Biochemist: The target is a nucleotidase from Tepidibacillus, possibly just one domain of it: MEREFTLGIDIDGTVTDPFTFIPHLNQYFKQNFKMEDITTYDILKIYHITEEEYEKWHSKYGASVYQNAPLAKDAKEVLLDLQKNYRLIYITARSEEYREPTMKWFESNQIPFDRVVMTGNAFKCDQAIKYQVDLFLEDHYDAARTMGQKLQIPILLFDTPYNQGQLPNNVIRIHSWKEAKRIIDQYAQNKRLRKNP

The starting design is an 88-residue minibinder: MSAYLFARFWNKFNEDLDEIAEESGGNYDEDFLDELFSRLDDKAEELWEKYKESLKNGEDKKEAAEKFKKELEEYAEKLKDEFKERIQ

A model of the two together, with the target as the first chain:
């Protein structure tokens, strides 16, 4: 049985297009920022808005944005392949109140999953341990660095303009879902061989 | 607090530590930095459990969230002060 190897998978910016929010924020805040303009995770600074203004927008439109988020390039095709051999545990900081639009997103896009865990915060290490995650995929620099140090598993960090920086040895910067698949398959194979020499 | 604002908090903490290191000549101890991030993560998880319990006990959601944020920010400032002290 190949499904003993478990993937931890972030949703926002990992399986969804990392710039999902930008057209919506542009429309609401009357801006025209493009992907190349988003060179920091601090979009409040880019948009010159407060946390209160962001939360007002998010509380009004977040459900719709989540439900209709575009897929990241090649994510669906690669995830369909990965599910054949691996458990797919999505661990997202989205709060439980957004479960319905999130699950509708998975359903309408036919994205495979074994479990969707909604933390309501940024604390993914305890859930990754609970579900015995062997490898984690992320787009957020600090989350990837922290998980890499605490979990001692490979962390695949999708390269974006907003997540540049030095990384621990077990955090591997990647540039596509196809590259992610190659690394996952190789790591899973090597782990299987060490277990069954 | 939304997923984005949680993630932004961590990003800003990292940026603040980088700025402190640069002001002290760019010299830093990567192991100590990793320890600080780990301690902040542990504290945030502790504070989050407290807030979940507060909501279970019927406390106002907005007030509980503001207390969580304030206590986390205070702890982050403590860690930044420890970093400044270490690298001087």
């Amino acid at each position: 049985m190949e499904r003993e190897f478990t993937l931890g998978i972030d949703i926002d910016g990992t399986v969804t297009d990392p710039f999902t929010f930008i057209p919506h924020l542009n429309q609401y805040f009357k801006q025209n920022f493009k992907m190349e303009d988003i060179t920091t995770y601090d979009i409040l600074k880019i948009y010159h808005i407060t946390e209160e203004e962001y939360e007002k927008w998010h509380s009004k439109y977040g459900a719709s944005v989540y439900q209709n988020a575009p897929l990241a390039k090649d994510a669906k095709e690669v995830l369909l392949d990965l599910q054949k051999n691996y458990r797919l545990i999505y661990i997202t900081a989205r709060s439980e109140e957004y479960r319905e639009p999130t699950m509708k997103w998975f359903e309408s896009n036919q994205i495979p999953f074994d479990r969707v865990v909604m933390t309501g915060n940024a604390f993914k290490c305890d859930q990754a341990i609970k579900y015995q995650v062997d490898l984690f995929l992320e787009d957020h620099y600090d989350a990837a660095r922290t998980m890499g140090q605490k979990l001692q598993i490979p962390i695949l960090l999708f390269d974006t303009p907003y997540n540049q920086g030095q990384l621990p040895n077990n955090v591997i910067r990647i540039h596509s879902w196809k590259e992610a698949k190659r690394i996952i398959d190789q790591y899973a194979q090597n782990k299987r061989l060490r277990k069954n020499p | 607090m939304s997923a984005y604002l949680f993630a932004r908090f961590w990003n800003k903490f990292n940026e603040d530590l980088d700025e402190i290191a640069e002001e002290s000549g760019g010299n830093y101890d990567e192991d100590f930095l990793d320890e600080l991030f780990s301690r902040l993560d542990d504290k945030a998880e502790e504070l989050w459990e407290k807030y979940k319990e507060s909501l279970k006990n019927g406390e106002d959601k907005k007030e509980a969230a503001e207390k969580f944020k304030k206590e986390l920010e205070e702890y982050a400032e403590k860690l930044k002060d420890e970093f400044k002290e270490r690298i001087q």

Where do they meet?

Structural biologist: The binder's first helix lies against target Y41, L44, Y54 and H140, near the acidic D42, E51, E55 and D142. Its second helix faces target G120 to F123, R145 and K150. All structures and binding outcomes here come from computation, not measurement.

Biochemist: Taking the binder's replacements in turn, what does A3L do?

Structural biologist: A3 rests against target A93. The predicted effect is strongly negative, and we keep the starting design. No reliable binding arrangement emerges, so I can only infer that leucine is too bulky here.

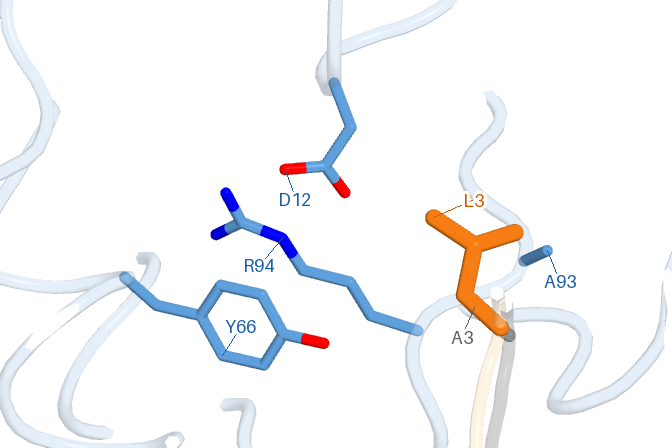
A3L near target D12, Y66, A93 and R94, with the old side chain gray, the new one orange and target residues blue. Each close-up shows one of several predicted models, with close polar atoms joined by dashes; the discussion ignores those that don't recur across predictions.

Biochemist: And N14R, in the first helix?

Structural biologist: N14 only grazes target Y141, D142 and R145. The replacement is predicted to strengthen binding greatly, giving us the current lead. Arginine lies against Y141 and forms a salt bridge with D142, which probably outweighs its closeness to the positive R145. Binder E30 also gains a bridge to that target arginine.

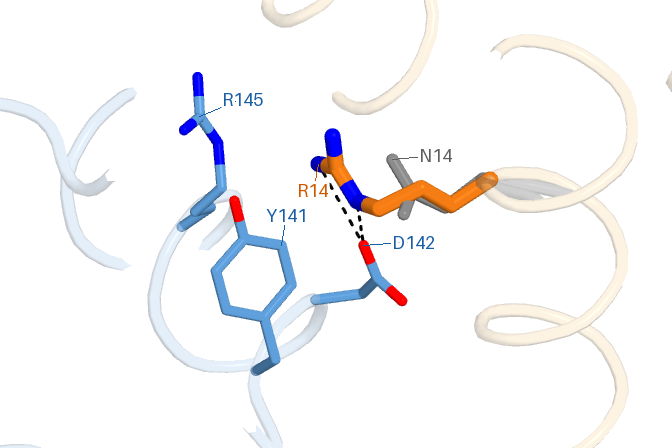
N14R with target Y141, D142 and R145.

Biochemist: What about R8K with A44L?

Structural biologist: R8 touches target L44 and bridges target D42 and E51, while A44 contacts target F123. The calculation strongly disfavors the pair. Lysine keeps only the E51 bridge, perhaps because it lacks arginine's broad charged group. Leucine adds contact with target A122 but might crowd that loop, so either could be responsible.

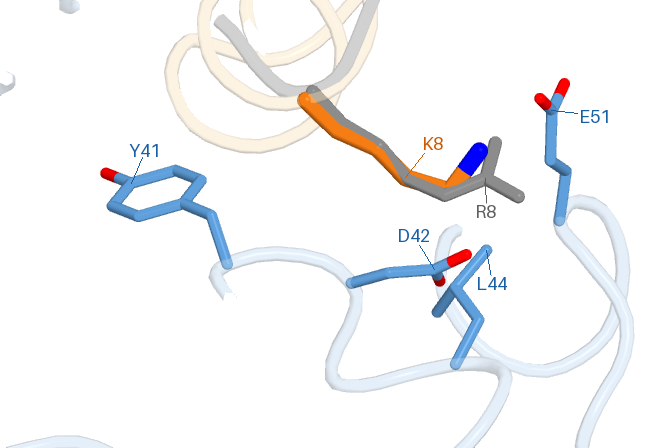
R8K with target Y41, D42, L44 and E51.

Biochemist: Suppose we combine R14N and W48F.

Structural biologist: R14 holds its bridge to target D142, and W48 lies on target G120, N121 and F123. This is predicted to be very harmful. Phenylalanine keeps those loop contacts, whereas asparagine trades the bridge for a hydrogen bond to target R145. Since N14R alone was so favored, undoing it probably explains much of the loss.

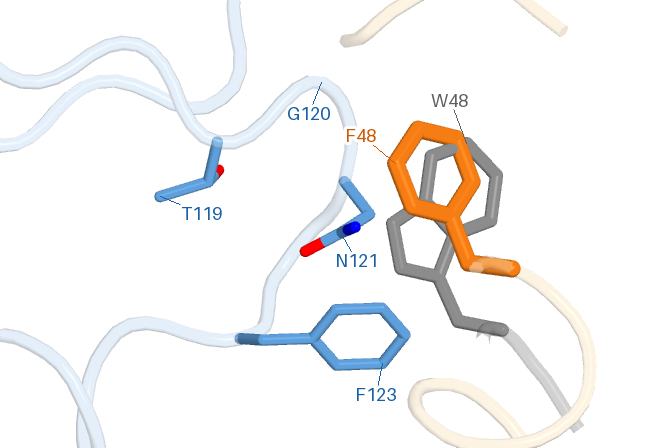
W48F with target T119, G120, N121 and F123.

Biochemist: How do K12R and D16E fare?

Structural biologist: Neither original residue has a persistent target contact. Together the replacements are predicted to be beneficial, and both enter the current lead. R12 just brushes target D42 and E16 makes no lasting contact, so the interface offers little explanation.

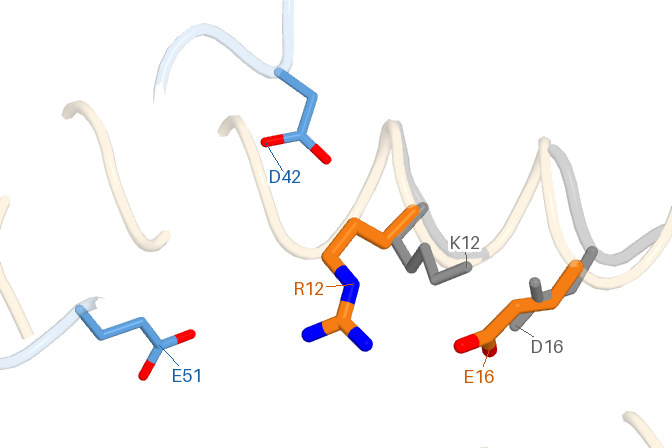
K12R and D16E with target D42 and E51.

Biochemist: What happens with L5R and E45N?

Structural biologist: L5 sits against target E51, Y54 and E55, and E45 lies beside target D126, a like charge. The predicted effect is negative. R5 bridges both glutamates but leaves Y54, while N45 removes the charge repulsion. Nonpolar contact with the tyrosine may be worth more than the new bridges, though N45 could also be at fault.

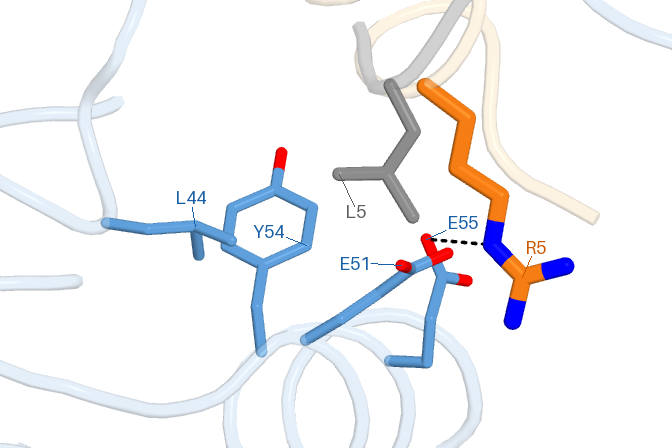
L5R with target L44, E51, Y54 and E55.

Biochemist: And M1F together with L40Q?

Structural biologist: M1 makes a backbone hydrogen bond with target N121, and L40 has no regular target partner. They are predicted to weaken binding sharply. F1 loses that bond and only skims target E55, while Q40 still finds no partner. Binder E30 and D34 lose their bridges to target R145, suggesting a shifted fit that I cannot assign to either replacement.

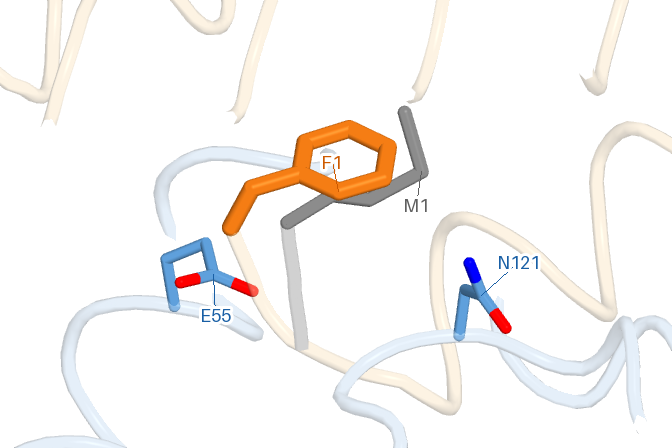
M1F with target E55 and N121.

Biochemist: Where do N11S and W48Y take us?

Structural biologist: N11 touches target Y41. W48 covers target G120 to A122 and hydrogen-bonds to the backbone of target T119. The pair is predicted to be neutral, so the current lead stays. Serine adds a hydrogen bond to target H140, while tyrosine retains only N121 and A122. The changes may cancel, or both may matter little.

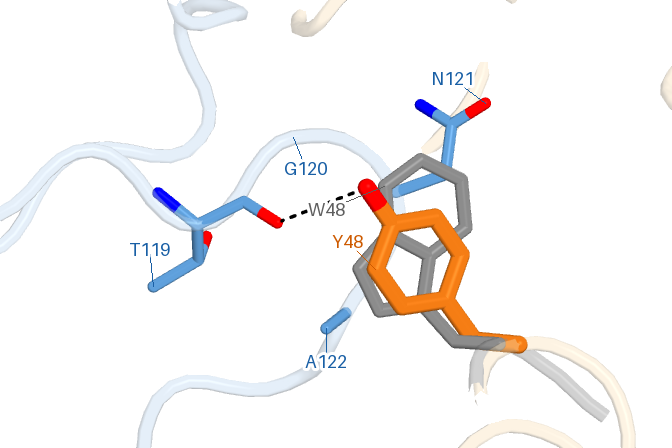
W48Y with target T119, G120, N121 and A122.

Biochemist: What of R8Y with K61V?

Structural biologist: R8 bridges target D42 and E51, and K61, in the third helix, bridges target E97. The combination is predicted to be highly deleterious. Tyrosine still touches target D42 and L44, but neither new residue can form a salt bridge. Losing positive charges against this acidic surface is the likely cost.

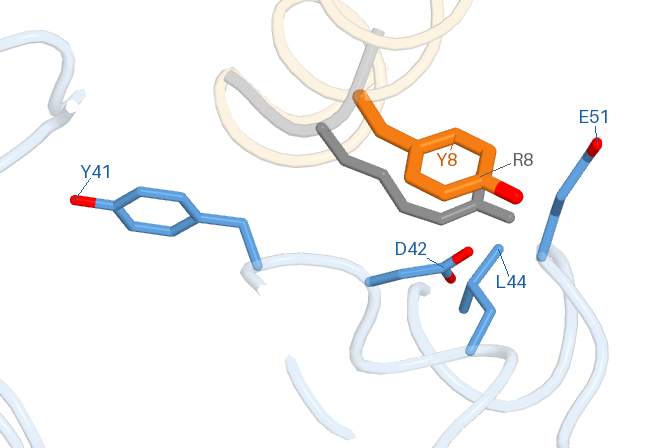
R8Y with target Y41, D42, L44 and E51.

Biochemist: And R8A with E30F?

Structural biologist: R8 has those same bridges, and E30 pairs with target R145. Here the predicted effect is large and negative. Alanine reaches only target D42, and phenylalanine settles against target Q166. Every R8 variant has lost the D42 bridge and been disfavored, which suggests arginine matters, although each came with another replacement.

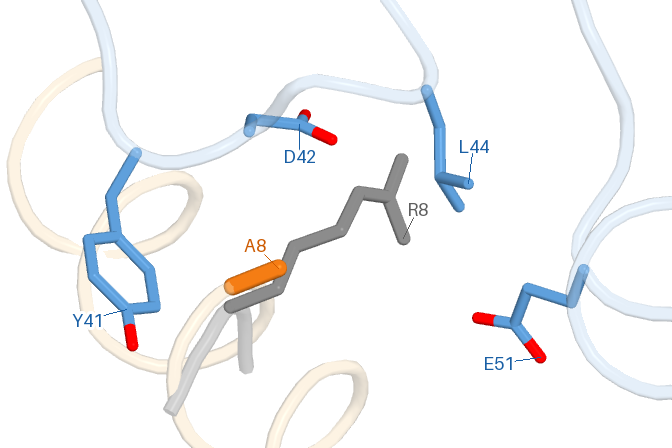
R8A with target Y41, D42, L44 and E51.

Biochemist: In the second helix, how about D41S and E49D?

Structural biologist: D41 contacts target F123 and T146 and bridges target K150, whereas E49 has no consistent contact. The pair is favored by the calculation and joins the current lead. Serine keeps only F123, and D49 remains unengaged. Binder S38 now hydrogen-bonds to target K150, and binder E45 reaches target F123. A smaller residue may let the helix settle, but its contribution isn't isolated.

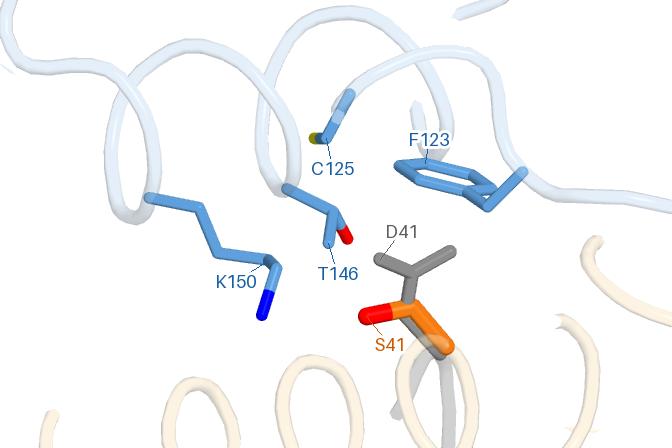
D41S with target F123, C125, T146 and K150.

Biochemist: What comes of E45K with D81E?

Structural biologist: E45 touches target A122, F123 and the similarly charged D126. D81 has no stable target contact. This round is predicted to be harmful. Lysine bridges D126 but gives up A122 and F123, and E81 adds no contact. Relieving the repulsion has now failed to pay in both pairings, so it may be a minor burden.

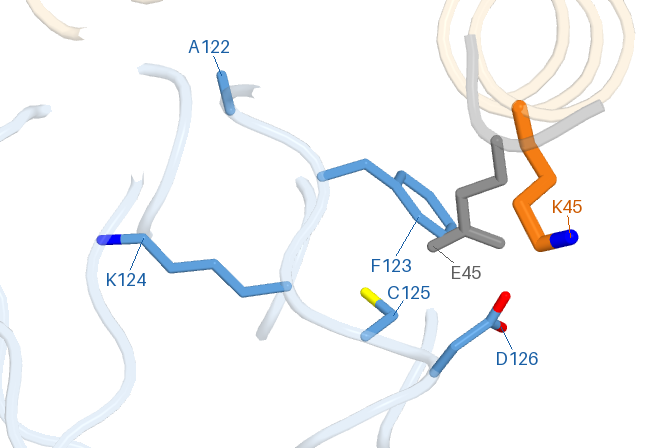
E45K with target A122, F123 and D126.

Biochemist: How does L5F do alongside S38N?

Structural biologist: L5 nestles against target E51, Y54 and E55, and S38 hydrogen-bonds to target K150. They are heavily disfavored by the calculation. Phenylalanine hardly reaches E51, and asparagine touches K150 without the bond. Binder R8 also loses its bridge to target D42. Like arginine, phenylalanine leaves Y54, so leucine's shape may matter, though S38N could share the blame.

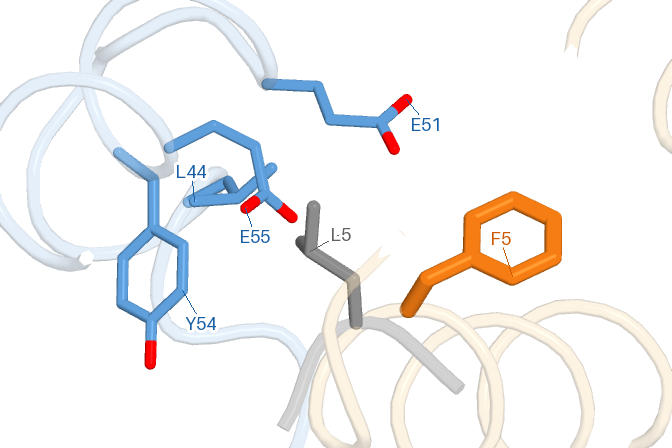
L5F with target L44, E51, Y54 and E55.

Biochemist: And F6I with N11S?

Structural biologist: F6 lies on target N121 and A122, and N11 on target Y41. These are predicted to be harmless but bring no gain, and are not kept. Isoleucine shifts to target A122 and F123, and serine again bonds to target H140. Position 6 seems able to accept another nonpolar shape.

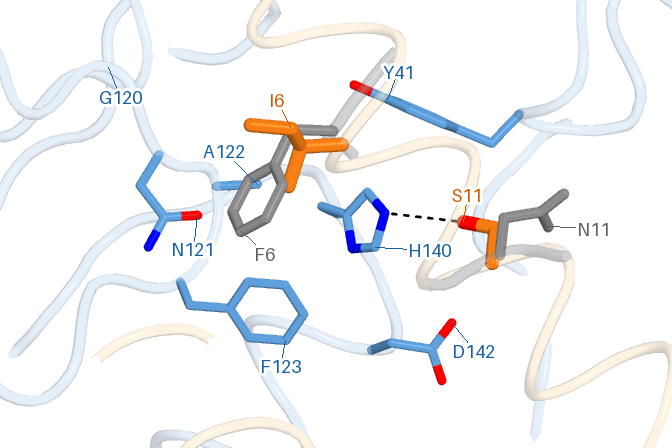
F6I and N11S with target Y41, N121, A122, F123 and H140.

Biochemist: What if N11S accompanies F37L?

Structural biologist: N11 contacts target Y41, and F37 rests on target D142. That pairing is predicted to weaken binding. Serine leaves Y41 and hydrogen-bonds to target H140 and D142, while leucine merely grazes target T146. Because N11S appeared in two neutral rounds, losing the aromatic ring is the likelier cause.

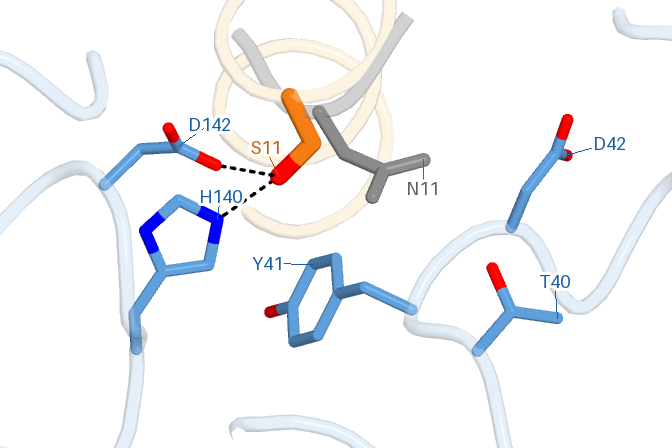
N11S with target Y41, H140 and D142.

Biochemist: What does D34N do by itself?

Structural biologist: D34 bridges target R145 and touches target Q149. The replacement is predicted to be deleterious. Asparagine hydrogen-bonds to Q149 but loses the bridge. The two side chains are similar in size, so the negative charge is probably what counts.

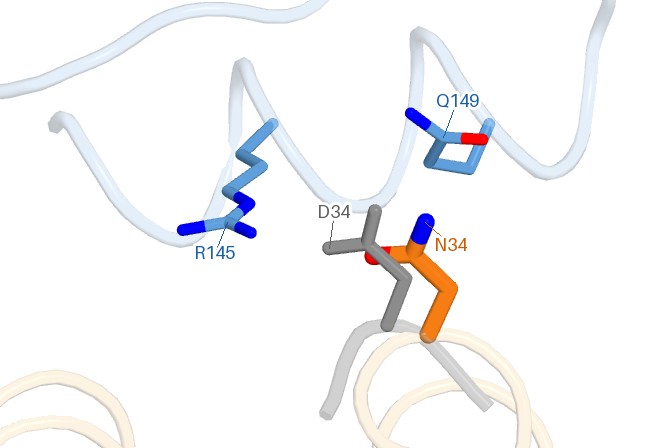
D34N with target R145 and Q149.

Biochemist: Which design ranks best overall?

Structural biologist: The one carrying K12R, N14R, D16E, D41S and E49D. It has a confidently modelled interface and is predicted to bind far better than the start: MSAYLFARFWNRFREELDEIAEESGGNYDEDFLDELFSRLSDKAEELWDKYKESLKNGEDKKEAAEKFKKELEEYAEKLKDEFKERIQ

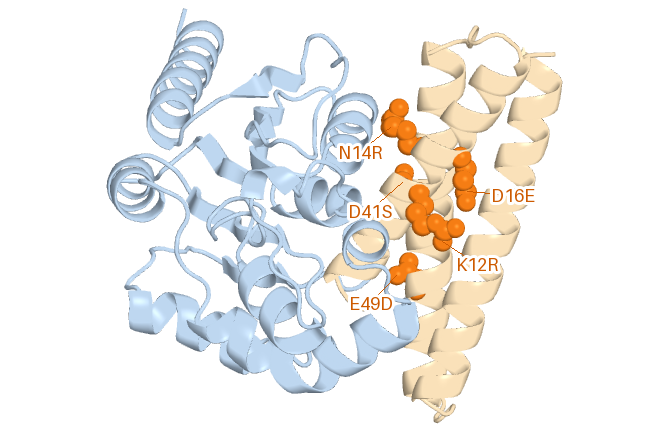
The whole final complex, with the target pale blue, the binder pale orange and side chains that differ from the start as orange spheres.

Biochemist: So what does this target want from a binder?

Structural biologist: The predictions favor well-placed opposite charges. Replacements made alone support arginine at binder position 14, facing target D142, and aspartate at 34, facing target R145. They also favor keeping position 3 small.

Paired replacements give less certain guidance. They point to arginine at 8 for target D42 and E51, leucine at 5 against target Y54, and phenylalanine at 37 over target D142. The best design also has a large aromatic at 48 and a nonpolar residue at 6 on the target loop around A122, with serines at 38 and 41 beside target K150 and F123.

The predictions argue against adding bulk at 3 or 5, removing the charges at 8, 14 or 34, and giving up close packing for a new salt bridge, as happened at 5 and 45.